The target is a sigma factor from Micromonospora, or possibly one domain of it.

Target sequence: MDEDERARLAEFVGSRTPALMRVAYLLTGDRNAAEDLFQSALARTIPKWETIRHADPEGYLRVVMYREQISWWRRLHGGSATDAAPR

Starting minibinder sequence: MSRLERLLRKAEAVFRAMESSPDPEERELGRERREFFYTKLPRGFAAALRRFLEAPPEERERAWRAFKEDVAEILELFDEGLDMWAEDHARR

Folding the sequences together gives this model.
Amino acid sequence: MDEDERARLAEFVGSRTPALMRVAYLLTGDRNAAEDLFQSALARTIPKWETIRHADPEGYLRVVMYREQISWWRRLHGGSATDAAPR
Amino acid sequence: MSRLERLLRKAEAVFRAMESSPDPEERELGRERREFFYTKLPRGFAAALRRFLEAPPEERERAWRAFKEDVAEILELFDEGLDMWAEDHARR
């Protein structure tokens, strides 16, 4: 990622974190879990930034956070159908 | 018909379609998604309410507007989630 792309990512994160953290809080119900969820989703976004920044990066992050909540839910409640077992 | 009623009708259509699949893995996935949906949606509303109730009294009017926005956001999030699952199901 070159310097321009890093600067655009930083600007996006700085401006959109409040809205995305609100989504994370509504999905988790807990501030600490919300921060973990957002940071996890952001980490998944960084390698793809050059691709998604031209589309809808905020929408992408919302989907990632929702899917991560489903994954966390399945580990706590499902367990048997398709254990993510990578512990 | 309210946004919540439309959301719940859409949810039932998606879950019933999955749970009627001839594929037992698809049926199990539908049951898991139904359980997630009906557990997490009310918790989302509770989180929004908690945020509103924790606001200081001098910020009450702003907190009420934020609560209405949070409710709308929850409905949109879960509607988008149903779209995602409906698309997954359509692809088999």
């Amino acid at each position: 990622m070159d310097e321009d792309e890093r600067a655009r990512l930083a600007e996006f994160v700085g401006s959109r974190t409040p809205a995305l953290m609100r989504v994370a809080y509504l999905l988790t119900g807990d501030r600490n879990a919300a921060e973990d969820l957002f940071q996890s989703a952001l980490a998944r976004t960084i390698p793809k930034w050059e691709t998604i920044r031209h589309a809808d990066p905020e929408g992408y992050l919302r989907v990632v956070m929702y899917r991560e909540q489903i994954s966390w839910w399945r580990r706590l409640h499902g367990g048997s159908a398709t254990d993510a077992a990578p512990r | 018909m309210s946004r919540l009623e439309r959301l719940l009708r859409k949810a039932e259509a998606v879950f019933r379609a999955m749970e009627s699949s001839p594929d037992p893995e698809e049926r199990e996935l539908g049951r898991e998604r139904r359980e997630f949906f009906y557990t997490k949606l009310p918790r989302g509303f509770a989180a929004a309410l908690r945020r509103f109730l924790e606001a200081p009294p001098e910020e009450r009017e702003r907190a009420w507007r934020a609560f209405k926005e949070d409710v709308a956001e929850i409905l949109e999030l879960f509607d988008e989630g149903l779209d995602m699952w409906a698309e997954d199901h359509a692809r088999r």

All structures and outcomes described here are computed predictions, not experimental measurements.

The first trial makes K40F, which is predicted to outperform the starting design. Lys40, on the binder's second helix, hydrogen-bonds to target Gln69 and the backbone of target Leu27. Phenylalanine gives up those bonds and lies against Gln69 and Trp73, while binder Phe78 gains contact with Leu27. Nonpolar packing beside the target's tryptophan appears to be worth more than the lost bonds. This variant becomes the baseline.

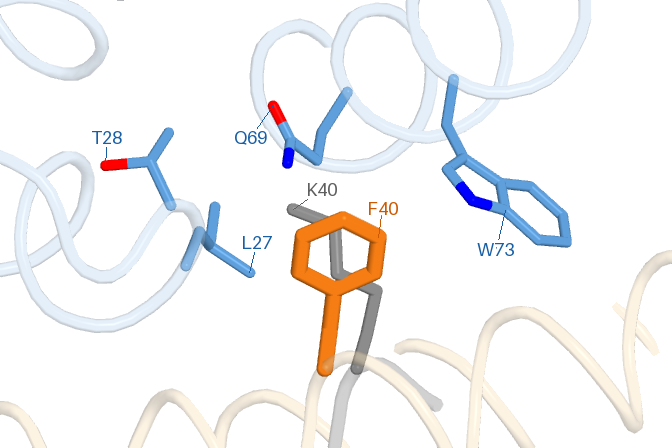
K40F with target Leu27, Thr28, Gln69 and Trp73; in close-ups the old side chain is gray, the new one orange and the target's residues blue. The close-ups each come from a single predicted structure, whose polar contacts are dashed; the text follows the consensus of the predictions, so the two can differ.

With E35N+A48F in place, the binder is expected to bind far worse than the baseline. Binder Glu35 rests on target Trp73 and hydrogen-bonds to His77, while binder Ala48 only grazes target Leu26. The variant cannot be placed reliably on the target. The shorter asparagine may fall short of His77, or phenylalanine may crowd Leu26.

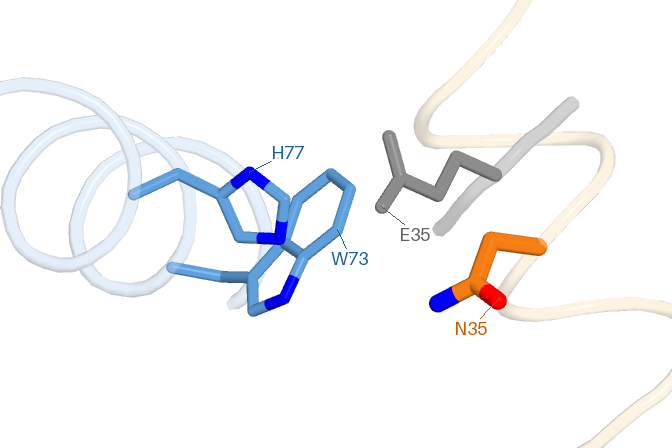
E35N, laid onto the earlier design's pose, with target Trp73 and His77.

The R51W variant is predicted to associate far less readily than the baseline. Binder Arg51 lies against target Tyr25, close to the like charge of target Arg22. Tryptophan would remove that repulsion, yet no dependable complex emerges. A rigid, bulky ring may fit poorly where a flexible chain lay along the tyrosine.

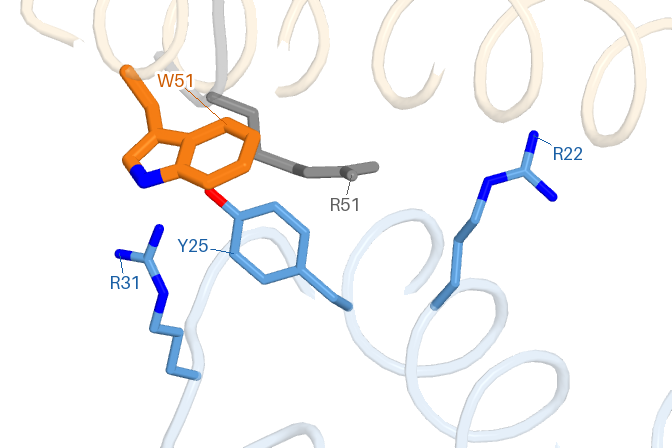
R51W, laid onto the earlier design's pose, with target Arg22, Tyr25 and Arg31.

The E32L+F36M variant shows much poorer predicted binding, and its position on the target is uncertain. In the baseline, binder Glu32 forms a salt bridge with target Arg74, and binder Phe36 nestles among target Tyr66, Gln69, Ile70 and Trp73. Leucine cannot pair with a charge and methionine lacks the flat ring, so either loss could be responsible.

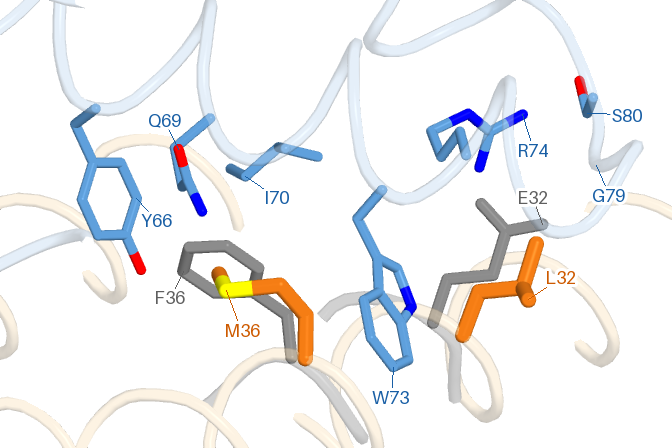
E32L+F36M with target Tyr66, Gln69, Ile70, Trp73 and Arg74.

E32K+I74P is a predicted large impairment, with no well-defined bound arrangement. Lysine puts a positive charge where binder Glu32 paired with target Arg74. Proline replaces Ile74, which touches target Leu26 from the binder's third helix, and is liable to kink that helix. Repulsion and distortion may both contribute.

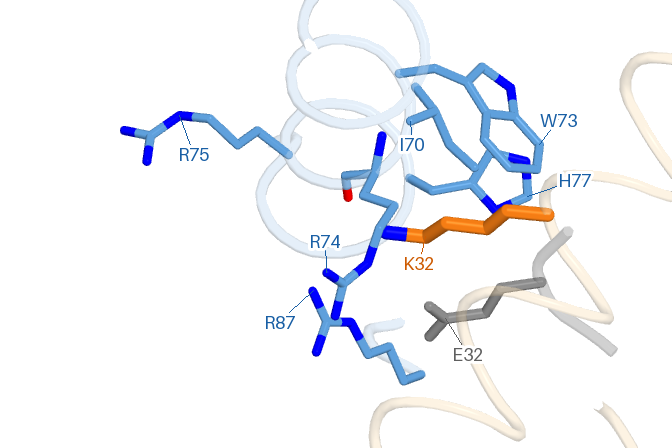
E32K, laid onto the earlier design's pose, with target residues including Trp73, Arg74 and Arg75.

The A47I+E76R variant is predicted to outperform the baseline. Binder Ala47 touches target Tyr25 and makes a backbone hydrogen bond to it. Isoleucine loses that bond but spreads across Tyr25, Leu26 and the loop residue Gly29. Binder Glu76 scarcely reaches target Arg62, whereas arginine lies against it despite their like charges.

Elsewhere, binder Leu77 gains contact with target Tyr66, and binder Met84 with target Val63. Binder Glu69 trades a backbone hydrogen bond to target Arg22 for a salt bridge, while binder Glu54 and Glu73 lose their bridges to target Arg31 and Arg62, respectively. Broader nonpolar packing is a reasonable explanation, though neither replacement is tested alone. Both enter the baseline.

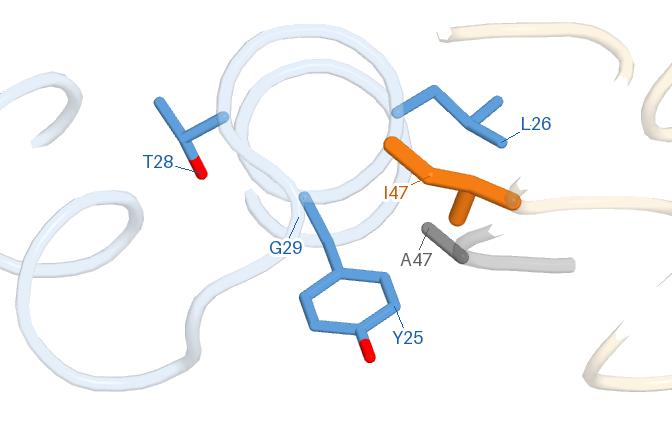
A47I with target Tyr25, Leu26, Thr28 and Gly29.

With A46R+E73L in place, the binder is predicted to bind better than the baseline. Binder position 46 makes no lasting contact as either residue. Binder Glu73, now without its salt bridge, sits against the nonpolar Val23 and Leu26 of the target. Leucine keeps these contacts and adds target Arg22. Removing an unpaired charge from a hydrophobic patch probably helps, although an indirect effect of Arg46 cannot be excluded. Both replacements are carried forward.

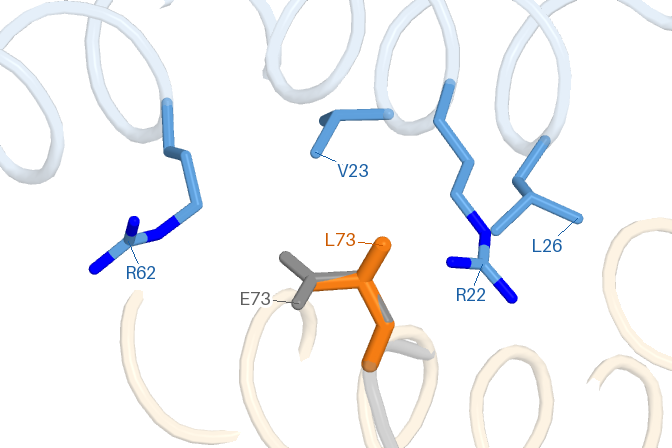
E73L with target Arg22, Val23, Leu26 and Arg62.

The R33G+W85L variant is predicted to associate about as readily as the baseline. Binder Arg33 brushes target Ile70, and binder Trp85 rests on target Tyr66 and Ile70. Neither new residue holds a contact, and binder Phe40 loses touch with target Gln69. These interactions seem dispensable, but with no gain the baseline stays.

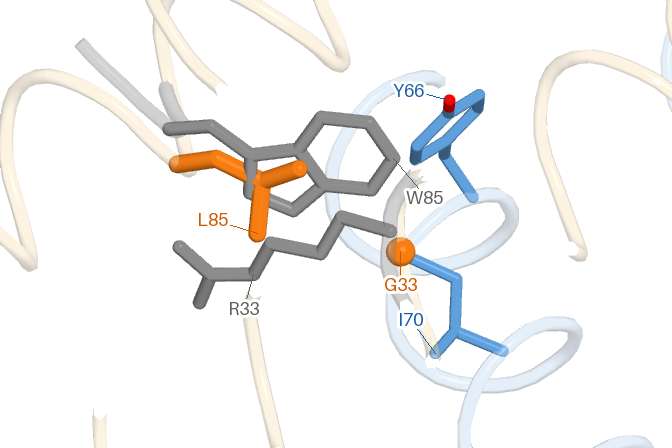
R33G+W85L with target Tyr66 and Ile70.

The R43K+W85L variant shows much poorer predicted binding. Binder Arg43 hydrogen-bonds to the backbone of target Thr28. Lysine keeps the charge but makes no stable contact, Leu85 again fails to replace the tryptophan's packing, and the binder shifts on the target. Since W85L was tolerated in the preceding trial, suspicion falls on losing arginine's longer reach and multiple hydrogen-bond donors.

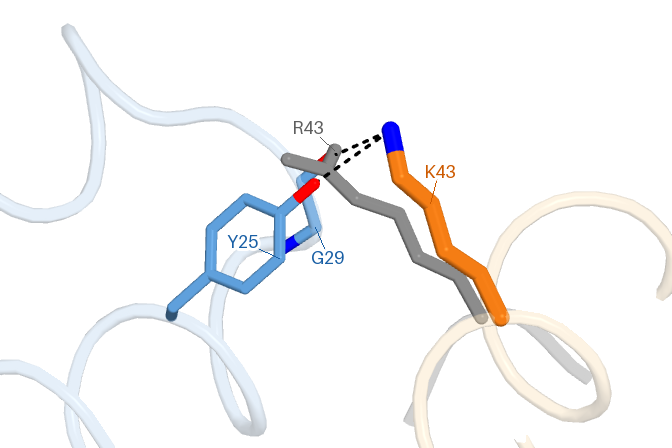
R43K, with the old binder laid onto the new pose, beside target Tyr25 and Gly29.

F36V+A48D is a predicted large impairment, and the binder finds no convincing placement. Valine is likely too small to span target Tyr66, Gln69, Ile70 and Trp73 as binder Phe36 does. Aspartate at binder position 48 also brings a charge near the nonpolar target Leu26, so the cause remains ambiguous.

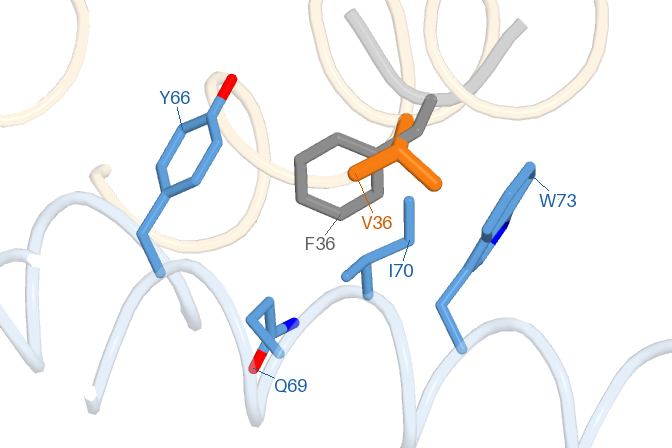
F36V, laid onto the earlier design's pose, with target Tyr66, Gln69, Ile70 and Trp73.

The L77Q+E80G variant is predicted to underperform the baseline by a wide margin, with no reliable bound structure. Binder Leu77 links two target helices, touching Val23 and Leu27 on one and Arg62 and Tyr66 on the other. Glutamine makes this position polar. Glycine removes the salt bridge from binder Glu80 to target Arg62 and may also loosen the binder's helix.

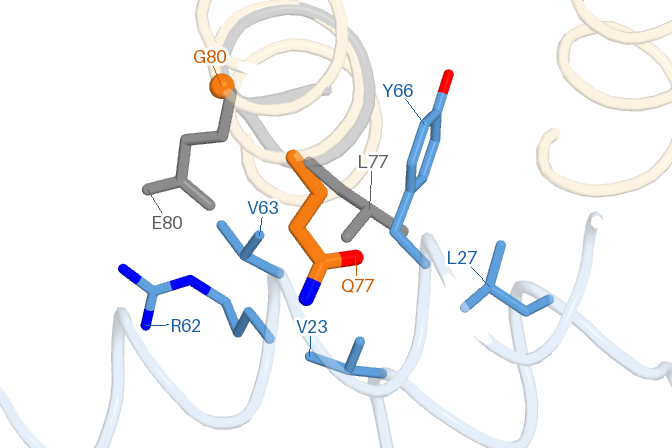
L77Q+E80G, laid onto the earlier design's pose, with target Val23, Leu27, Arg62, Val63 and Tyr66.

With E28D+E80W in place, the binder is expected to bind far worse. Binder position 28 has no persistent target contact before or after. At binder position 80, tryptophan still lies against target Arg62 but cannot form glutamate's salt bridge. That loss is the visible explanation, although aspartate, a poorer helix former, could act through the binder's fold.

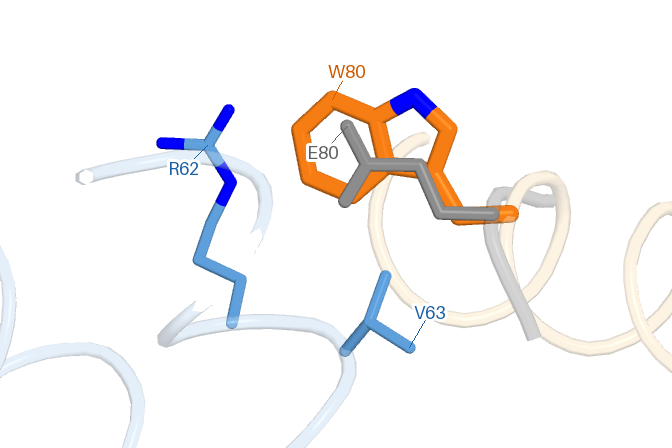
E80W with target Arg62 and Val63.

The R16S variant is predicted to associate about as readily as the baseline. Position 16 lies on the binder's first helix, and neither arginine nor serine engages the target, consistent with the lack of effect. The replacement is not kept.

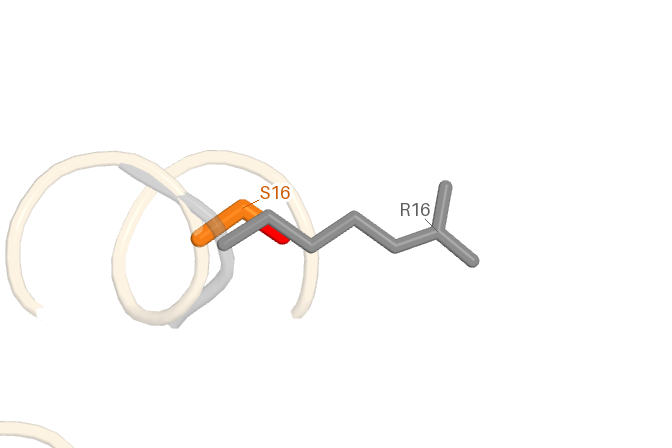
R16S, with no target residue near enough to be drawn.

The E28D+D70M variant shows much poorer predicted binding. Binder Asp70 pairs with target Arg22 and touches target Leu26, and methionine retains only the Leu26 contact. Arg22 also loses its salt bridge with binder Glu69, its backbone hydrogen bond with binder Ala66 and its proximity to binder Arg51. This suggests that Asp70 anchors a polar network. However, E28D, again without target contacts, is shared with the E80W trial and could contribute to both losses.

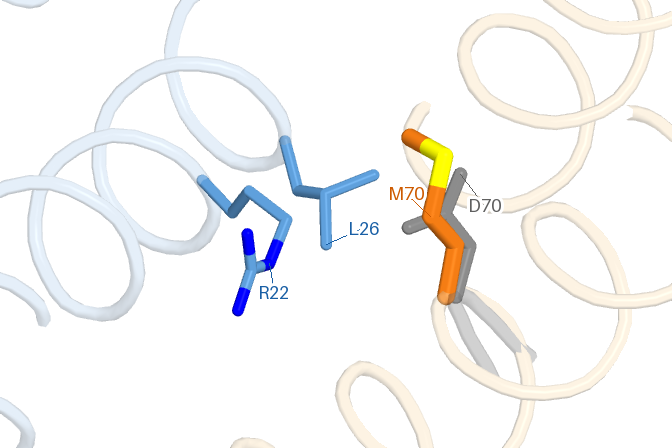
D70M with target Arg22 and Leu26.

W85L alone is predicted to make little difference and is not adopted. The packing of binder Trp85 on target Tyr66 and Ile70 disappears, while binder Arg33 settles against Ile70, near the like charge of target Arg74. The tryptophan thus appears optional, which strengthens the inference that R43K caused the decline of R43K+W85L.

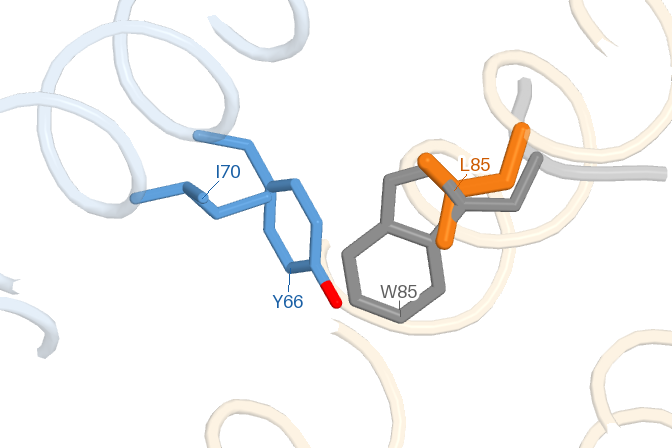
W85L with target Tyr66 and Ile70.

The R31D+L77K variant is predicted to fall far short of the baseline, and its binding mode is unresolved. Binder Arg31 has no regular target contact. Lysine in place of binder Leu77 would put a charge among target Val23, Leu27 and Tyr66, next to the positive Arg62. As with glutamine, a polar side chain seems ill suited here, though both variants carry a second replacement.

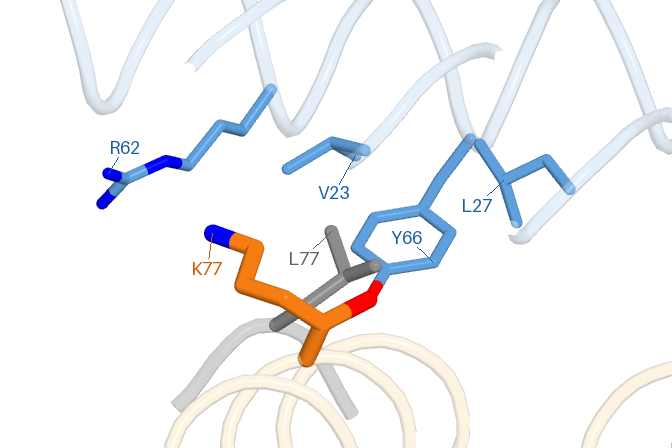
L77K with target Val23, Leu27, Arg62 and Tyr66.

With F36L+L73A in place, the binder is expected to bind far worse and adopts no trustworthy position. Leucine removes the ring that binder Phe36 sets among target Tyr66, Gln69, Ile70 and Trp73. Alanine strips away most of the side chain with which binder Leu73 covers target Arg22, Val23 and Leu26. Both changes likely leave packing incomplete. Every variant lacking Phe36 fares badly, although none isolates it.

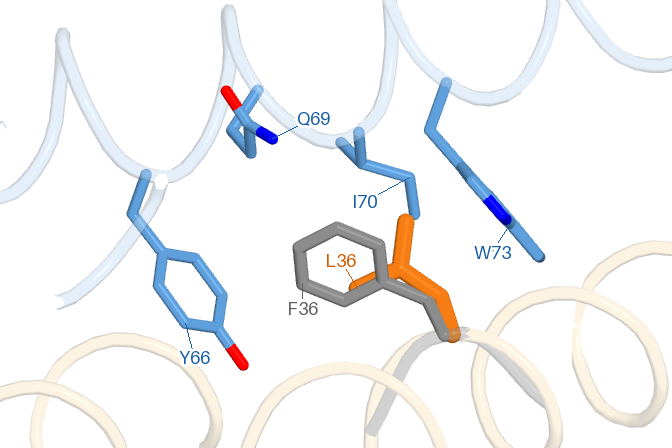
F36L, laid onto the earlier design's pose, with target Tyr66, Gln69, Ile70 and Trp73.

The R76Q+M84Q variant is predicted to associate less readily than the baseline. Glutamine at binder position 76 removes a like charge near target Arg62 and makes only glancing contact with it. Binder Met84 lies across target Val63, Tyr66 and Arg67, whereas glutamine keeps only Val63. The lost nonpolar packing may outweigh any relief of repulsion.

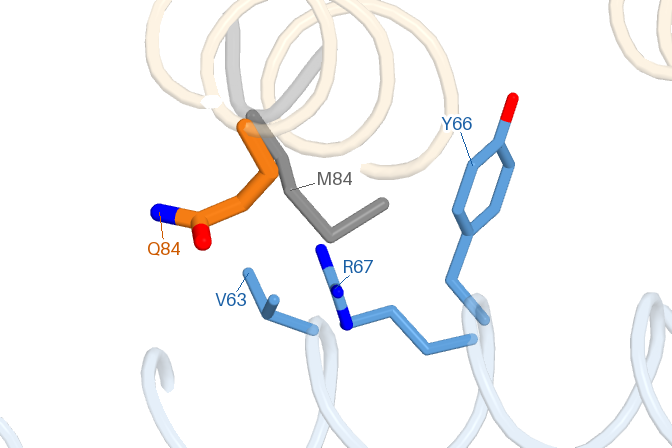
M84Q with target Val63, Tyr66 and Arg67.

The best design overall carries K40F+A46R+A47I+E73L+E76R. It is predicted to bind far better than the starting design, with a confidently modelled interface.

Final sequence: MSRLERLLRKAEAVFRAMESSPDPEERELGRERREFFYTFLPRGFRIALRRFLEAPPEERERAWRAFKEDVALILRLFDEGLDMWAEDHARR

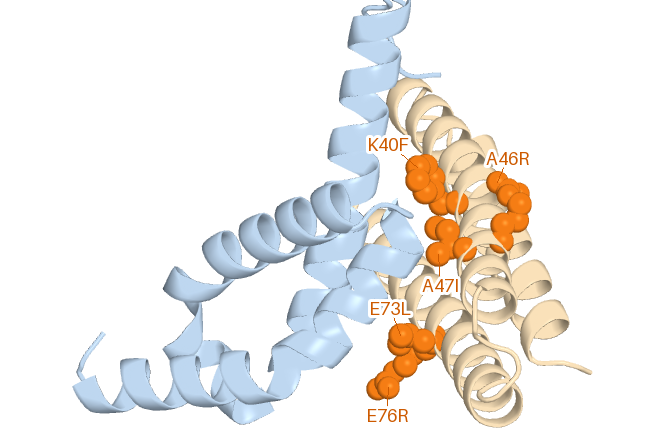
The final complex, with the target in pale blue, the binder in pale orange and side chains that differ from the start as orange spheres.

The predictions favor a binder whose second and third helices cover two nonpolar patches on the target. The patch around target Tyr66, Ile70 and Trp73 suits aromatic rings at binder positions 36 and 40, with methionine at 84 alongside. The patch around target Val23, Tyr25, Leu26 and Leu27 suits aliphatic residues: isoleucine at binder positions 47 and 74, and leucine at 73 and 77, the last reaching across to Tyr66.

Around these patches, the predictions favor acidic partners for the target's arginines: binder Glu32 for Arg74, Glu69 and Asp70 for Arg22, and Glu80 for Arg62. They also favor keeping binder Arg43 for its bond to the backbone of target Thr28, and binder Arg51 against target Tyr25. Binder positions 16 and 85 tolerate the changes tried.

The changes to avoid are polar or smaller side chains in the nonpolar patches, loss of the acidic partners, proline within a contact helix, lysine at binder position 43 and tryptophan at 51. Most of these preferences rest on paired replacements and are less certain than those for phenylalanine at 40 and against tryptophan at 51, each of which is tested alone.